# A helical minibinder against the RNA polymerase subunit Rpo11

The surface this binder covers on Rpo11, a subunit of the DNA-directed RNA polymerase of Thermoplasmata, runs along a long helix, across a neighbouring helix and onto the strands near the amino terminus. It mixes nonpolar side chains with several lysines. The structures and binding outcomes described here all come from computational prediction, not from measurement.

Target sequence: MELEVIESTKRQIKIKVKGENETLLNPLVQELLRIKDVEYATIETDHPNDTYRRLFVRLIKGSKKDPVKVIKESLKQVKKVTGDFKKELNKAIPSK

Starting binder, 63 residues: SFAENFLKIESLLEDEKELEKLKNSEEIDKFITETVGDVSDEEFKIFKRMAYIWVISFKFDKQ

The binder meets this surface mainly through its first and fourth helices. Each variant carries one mutation and is compared with the baseline, the best design so far. Mutated residues always belong to the binder, and the residues they touch belong to the target unless stated otherwise.

## Leucine in place of Phe60

Phe60, on the fourth helix, sits among Leu3, Ile15, Val68, Ile71, Lys72 and Leu75, and makes a backbone hydrogen bond to Lys72. With leucine here, predicted binding is about the same, and the baseline stands. Leucine keeps the hydrogen bond but touches only Leu3 and Lys72, suggesting that a smaller nonpolar side chain suffices.

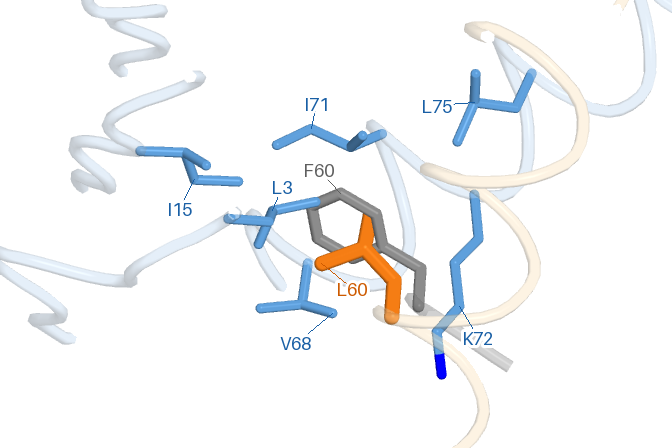
Leucine in place of Phe60 near Leu3, Ile15 and Lys72, with the old side chain gray, the new one orange and target residues blue. Dashes in these pictures mark polar contacts in a single prediction; the text follows the consensus of the predictions, so the two can differ.

## Histidine in place of Tyr52

Tyr52, also on the fourth helix, lies against Met1, Glu20 and Leu24. The histidine variant is predicted to bind worse and is dropped. It has no reliable placement on the target, but a smaller, more polar ring may cover Met1 and Leu24 less well.

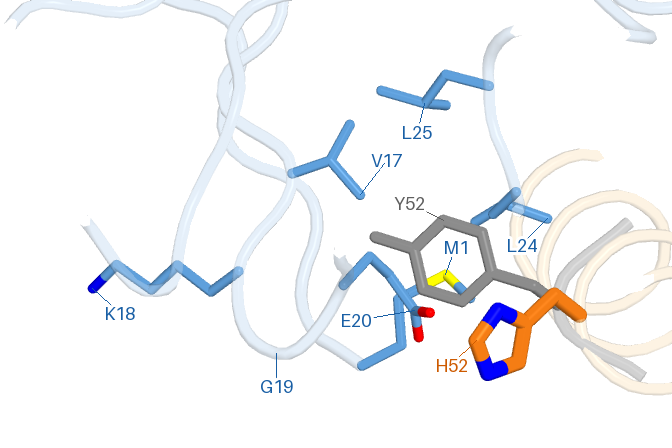
Histidine in place of Tyr52, with Met1, Glu20 and Leu24.

## Histidine in place of Met50

Met50, in the same helix, only grazes Thr82. Histidine weakens the modelled interaction, so methionine stays. The variant's position on the target is uncertain, and so slight an original contact does not explain the loss.

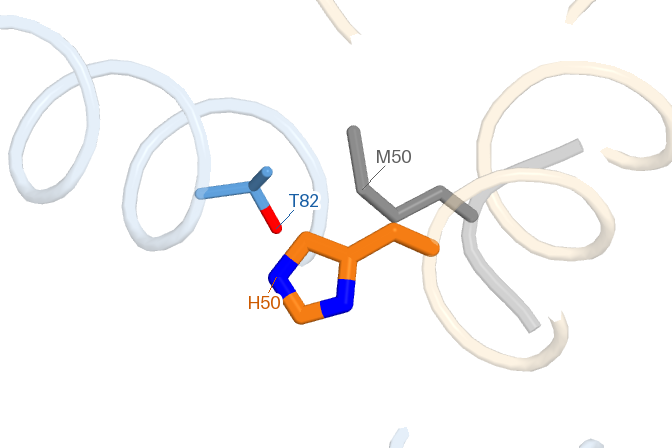
Histidine in place of Met50, beside Thr82.

## Phenylalanine in place of Leu7

On the first helix, Leu7 rests against Lys86 and Asn90. Predicted binding is worse with phenylalanine, which is not kept. No dependable complex emerges; perhaps the rigid ring is too bulky to fit between the two helices.

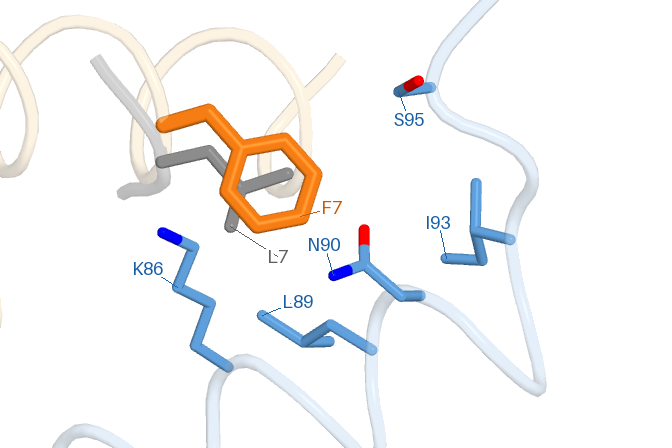
Phenylalanine in place of Leu7, near Lys86, Leu89 and Asn90.

## Histidine in place of Phe60

This mutation exchanges the ring lying among Ile15, Val68, Ile71 and Leu75 for a polar one. The modelled interaction gets far weaker, and the variant is discarded. Its placement is unreliable, but the contrast with leucine suggests that nonpolar character matters more here than having a ring.

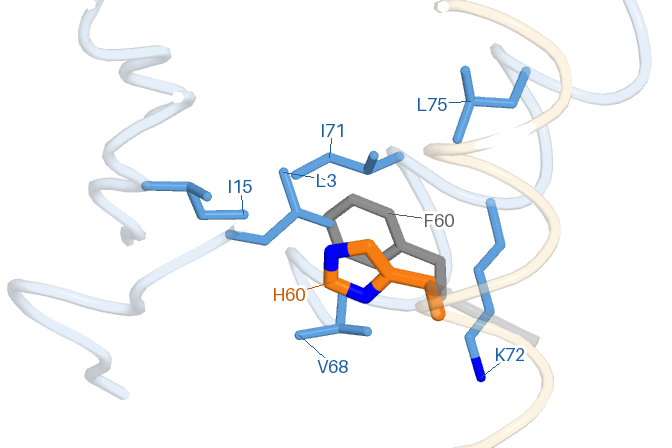
Histidine in place of Phe60, laid onto the earlier design's pose, with Ile15, Val68, Ile71 and Leu75.

## Tyrosine in place of Trp54

Trp54, on the fourth helix, covers Lys79 and Thr82. Tyrosine leaves predicted binding essentially unchanged and is not adopted. It touches the same residues, so the smaller aromatic appears adequate. Elsewhere, binder Met50 settles against Thr82 and Tyr52 reaches Gly19, while Leu7 loses Asn90.

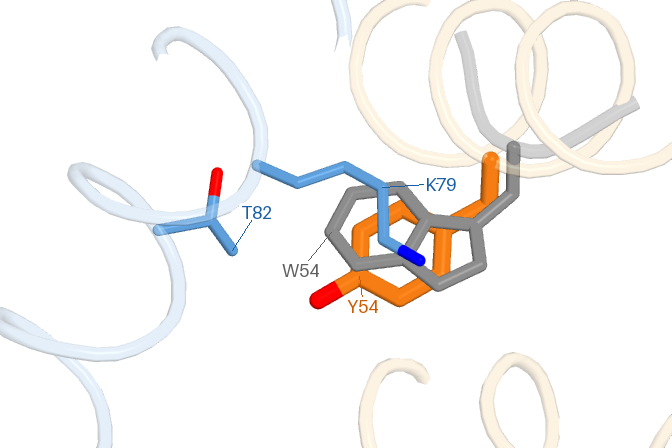
Tyrosine in place of Trp54, with Lys79 and Thr82.

## Glutamate in place of Phe60

Glutamate brings a negative charge to the spot where Phe60 touches Lys72 and its nonpolar neighbours. The variant is predicted to bind far worse and is rejected. No trustworthy arrangement is found. Stripping water from a carboxylate probably costs more than the nearby lysine could repay.

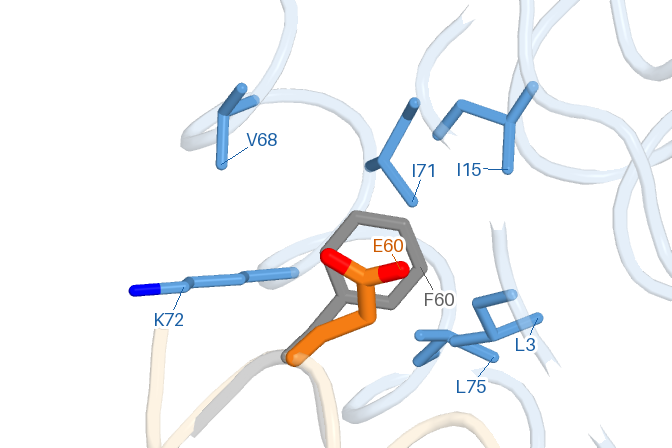
Glutamate in place of Phe60, laid onto the earlier design's pose, near Ile15, Ile71 and Lys72.

## Aspartate in place of Phe60

Aspartate offers the same charge on a shorter side chain, where Phe60 meets Leu3, Ile15 and Leu75. The modelled interaction again becomes far weaker, so phenylalanine remains. This complex is also uncertain, and the likely reason is shared: the hollow disfavours polar groups.

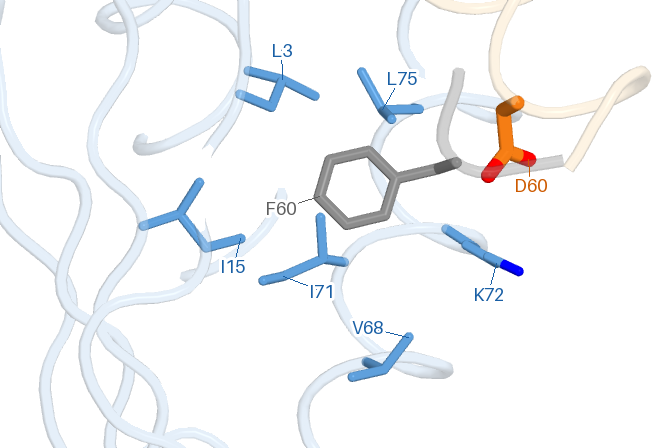
Aspartate in place of Phe60, with Leu3, Ile15, Lys72 and Leu75.

## Tyrosine in place of Gln63

Gln63, the binder's terminal residue, just brushes Lys72. Tyrosine makes no real difference to predicted binding, and the baseline is retained. The ring does reach Val5 and Val68, but contacts made from a presumably mobile tail may be worth little.

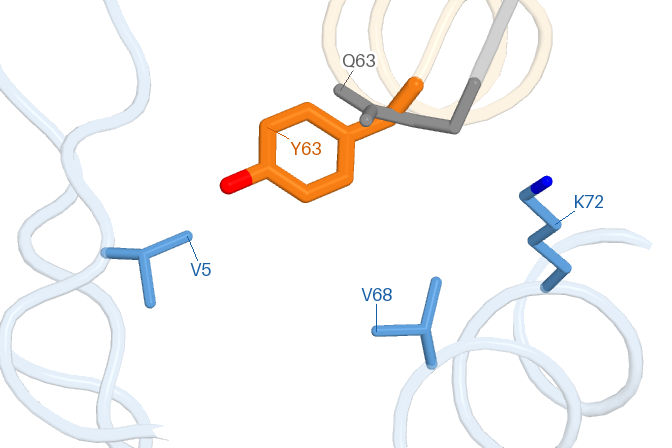
Tyrosine in place of Gln63, with Val5, Val68 and Lys72.

## Leucine in place of Ile56

From the fourth helix, Ile56 contacts Met1, Leu3 and Leu75. The leucine variant is predicted to bind about equally well and is not carried forward. It keeps those partners, although binder Leu7 loses Asn90. This nonpolar patch seems to accept either branching pattern.

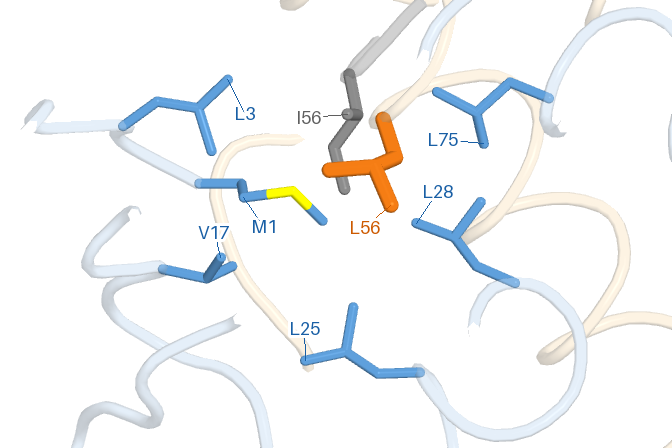
Leucine in place of Ile56, near Met1, Leu3 and Leu75.

## Tyrosine in place of Lys59

Lys59, near the end of the fourth helix, leans on Leu3. With tyrosine, the modelled interaction gets stronger, and this variant becomes the baseline. Leu3 is still the partner, while binder Ile56 loses Met1 and Phe60 loses Leu3. The gain therefore does not come from added contacts; an aromatic face may simply cover leucine better than a flexible, charged chain does.

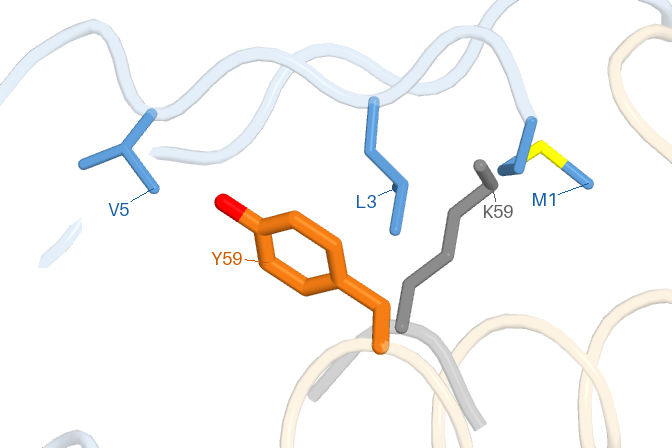
Tyrosine in place of Lys59, with Met1, Leu3 and Val5.

## Leucine in place of Phe6

Phe6, on the first helix, spans Thr82, Phe85, Lys86 and Leu89. The leucine variant is predicted to bind worse than the Tyr59 baseline and is set aside. Leucine makes no consistent contact with the target, and binder Phe2 loses Phe85. It probably lacks the reach and flat face that this site needs.

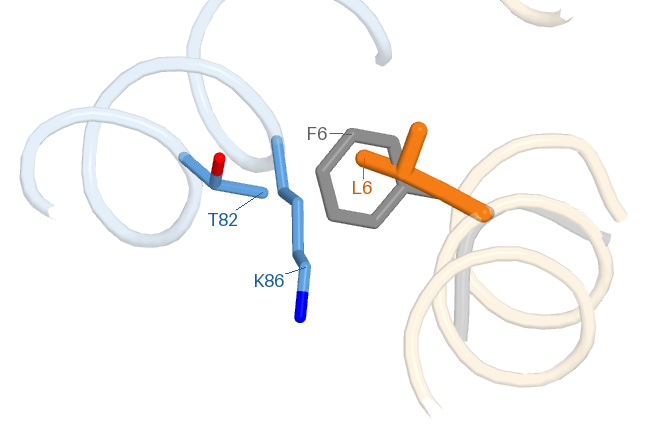
Leucine in place of Phe6, with the old binder laid onto the new pose, near Thr82 and Lys86.

## Tyrosine in place of Phe6

This mutation adds a hydroxyl to the ring that lies against Thr82, Phe85, Lys86 and Leu89. Predicted binding gets worse, so Phe6 stays. Tyrosine forms a hydrogen bond to the backbone of Thr82 and keeps the other contacts except Leu89. Accommodating the hydroxyl may shift the ring off that leucine, a loss the new bond apparently does not offset.

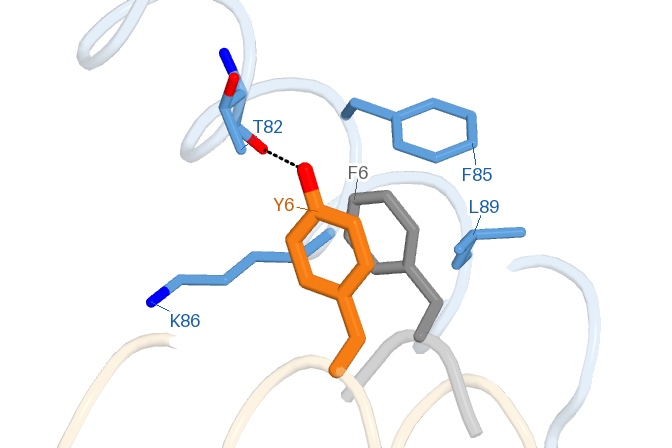
Tyrosine in place of Phe6, with Thr82, Phe85, Lys86 and Leu89.

## Glutamine in place of Arg49

In the baseline, Arg49 on the fourth helix lies over Leu24 and Pro27 and hydrogen-bonds to the backbone of Thr23. The glutamine variant is predicted to bind better and takes over as the baseline, keeping Tyr59. Glutamine retains Leu24 and Pro27, without the hydrogen bond in this model, and binder Leu7 gains Ile93. A shorter, neutral side chain may suit this largely nonpolar spot better.

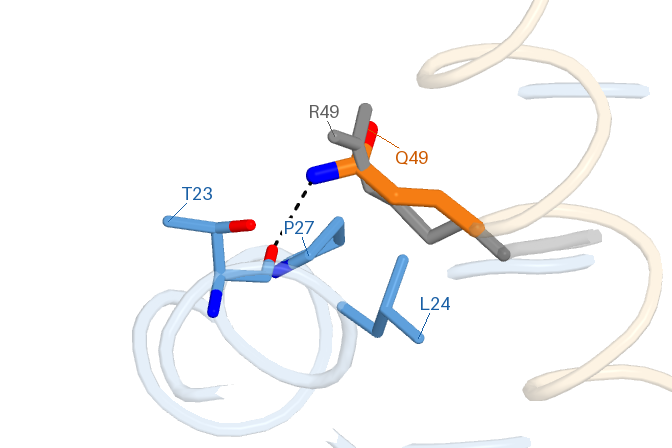
Glutamine in place of Arg49, with Thr23, Leu24 and Pro27.

## Arginine in place of Ile53

Ile53, in the middle of the fourth helix, nestles against Leu75 and Val78. Arginine makes the modelled interaction far weaker and is discarded. The binder can no longer be placed reliably, plausibly because a long, charged side chain has neither room nor a partner in this nonpolar site.

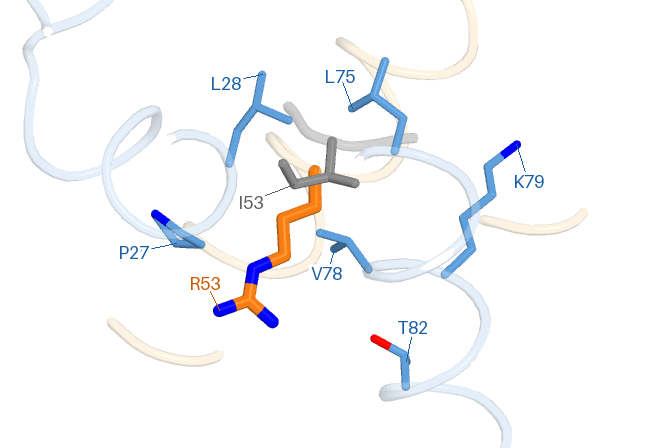
Arginine in place of Ile53, near Leu28, Leu75 and Val78.

## Isoleucine in place of Leu7

Leu7 now touches Lys86, Leu89, Asn90 and Ile93. Isoleucine strengthens the modelled interaction and joins Tyr59 and Gln49 in a new baseline. It keeps all these partners but Ile93. Elsewhere in the binder, Ser11 gains a hydrogen bond to Lys86, Met50 meets Thr82 and Ser57 meets Lys79, while Phe2 loses Phe85 and Leu22 loses a backbone hydrogen bond with Met1. These scattered changes suggest that a compact side chain, branched nearer the backbone, lets the whole binder settle differently.

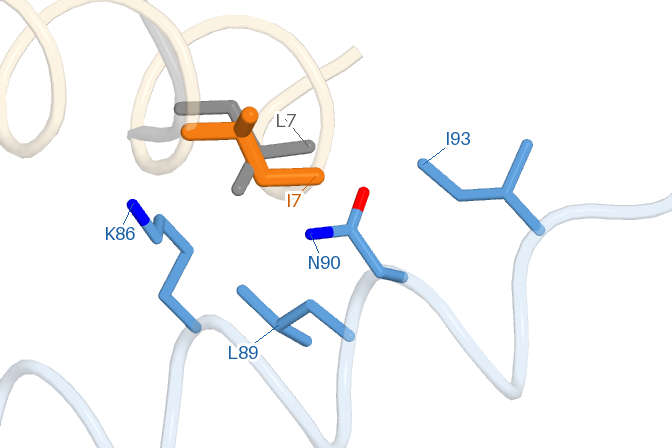
Isoleucine in place of Leu7, with Lys86, Leu89, Asn90 and Ile93.

## Methionine in place of Phe6

Phe6 still spans Thr82, Phe85, Lys86 and Leu89 in this baseline. The methionine variant is predicted to bind far worse and is not kept. Methionine touches only Phe85; binder Ile7 loses Leu89, Ser11 its bond to Lys86, and Ser57 its contact with Lys79. Taken with leucine and tyrosine, this suggests that a flat, wholly nonpolar ring helps seat the binder.

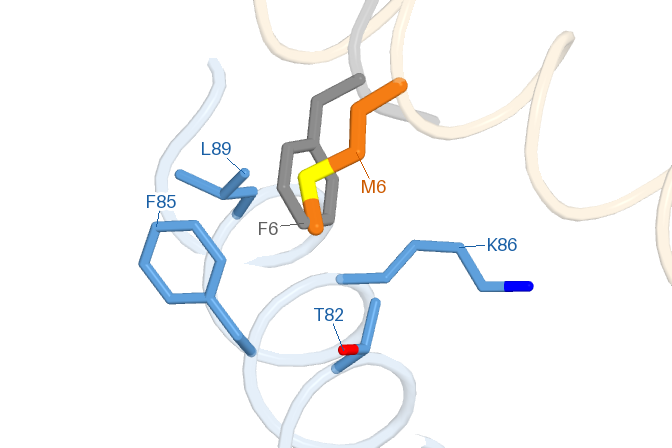
Methionine in place of Phe6, with Thr82, Phe85, Lys86 and Leu89.

## Proline in place of Asp41

Asp41, in the fourth helix, has no lasting contact with the target. Predicted binding holds level with proline, and the baseline is unchanged. Proline also stays clear of the target, which probably explains the lack of effect.

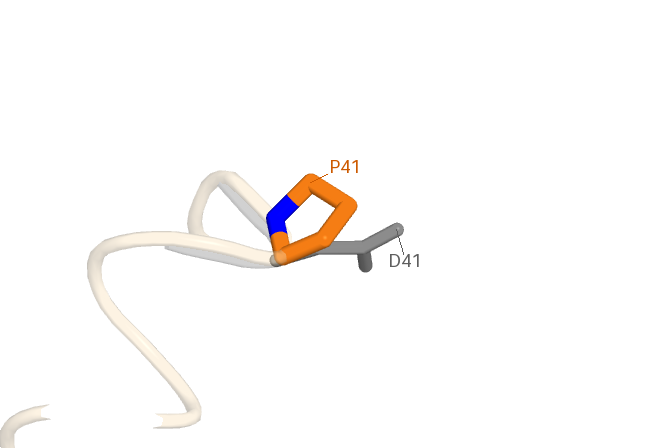
Proline in place of Asp41, with no target residue close enough to be drawn.

## What Rpo11 wants from a binder

The best design has isoleucine in place of Leu7, glutamine in place of Arg49 and tyrosine in place of Lys59. It is predicted to bind far better than the starting design, and its interface is modelled with confidence.

Final binder: SFAENFIKIESLLEDEKELEKLKNSEEIDKFITETVGDVSDEEFKIFKQMAYIWVISFYFDKQ

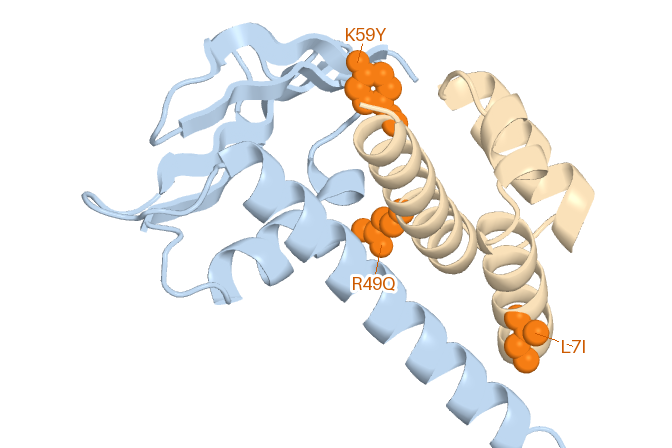
The whole final complex, with the target pale blue, the binder pale orange and side chains that differ from the start shown as orange spheres.

On the binder's first helix, the predictions favor phenylalanine at position 6, against the target's Thr82, Phe85, Lys86 and Leu89, and isoleucine at position 7. In the final model, the target's Lys86 also forms salt bridges with binder Glu10 and Glu14 and a hydrogen bond with Ser11, though these positions are untested.

On the fourth helix, they favor a mostly nonpolar face: isoleucine at 53 against the target's Leu28, Leu75 and Val78, isoleucine or leucine at 56, and phenylalanine or leucine at 60. Aromatics flank it, with tyrosine at 52 and 59 and tryptophan or tyrosine at 54. Position 49 favors neutral glutamine, which in the final model does hydrogen-bond to the backbone of the target's Thr23.

The predictions argue against charge at 53 or 60, histidine at 50, 52 or 60, phenylalanine at 7, and leucine, methionine or tyrosine at 6. An extra contact or hydrogen bond does not by itself improve predicted binding; what seems to count is how well each side chain's shape and polarity match the patch beneath it.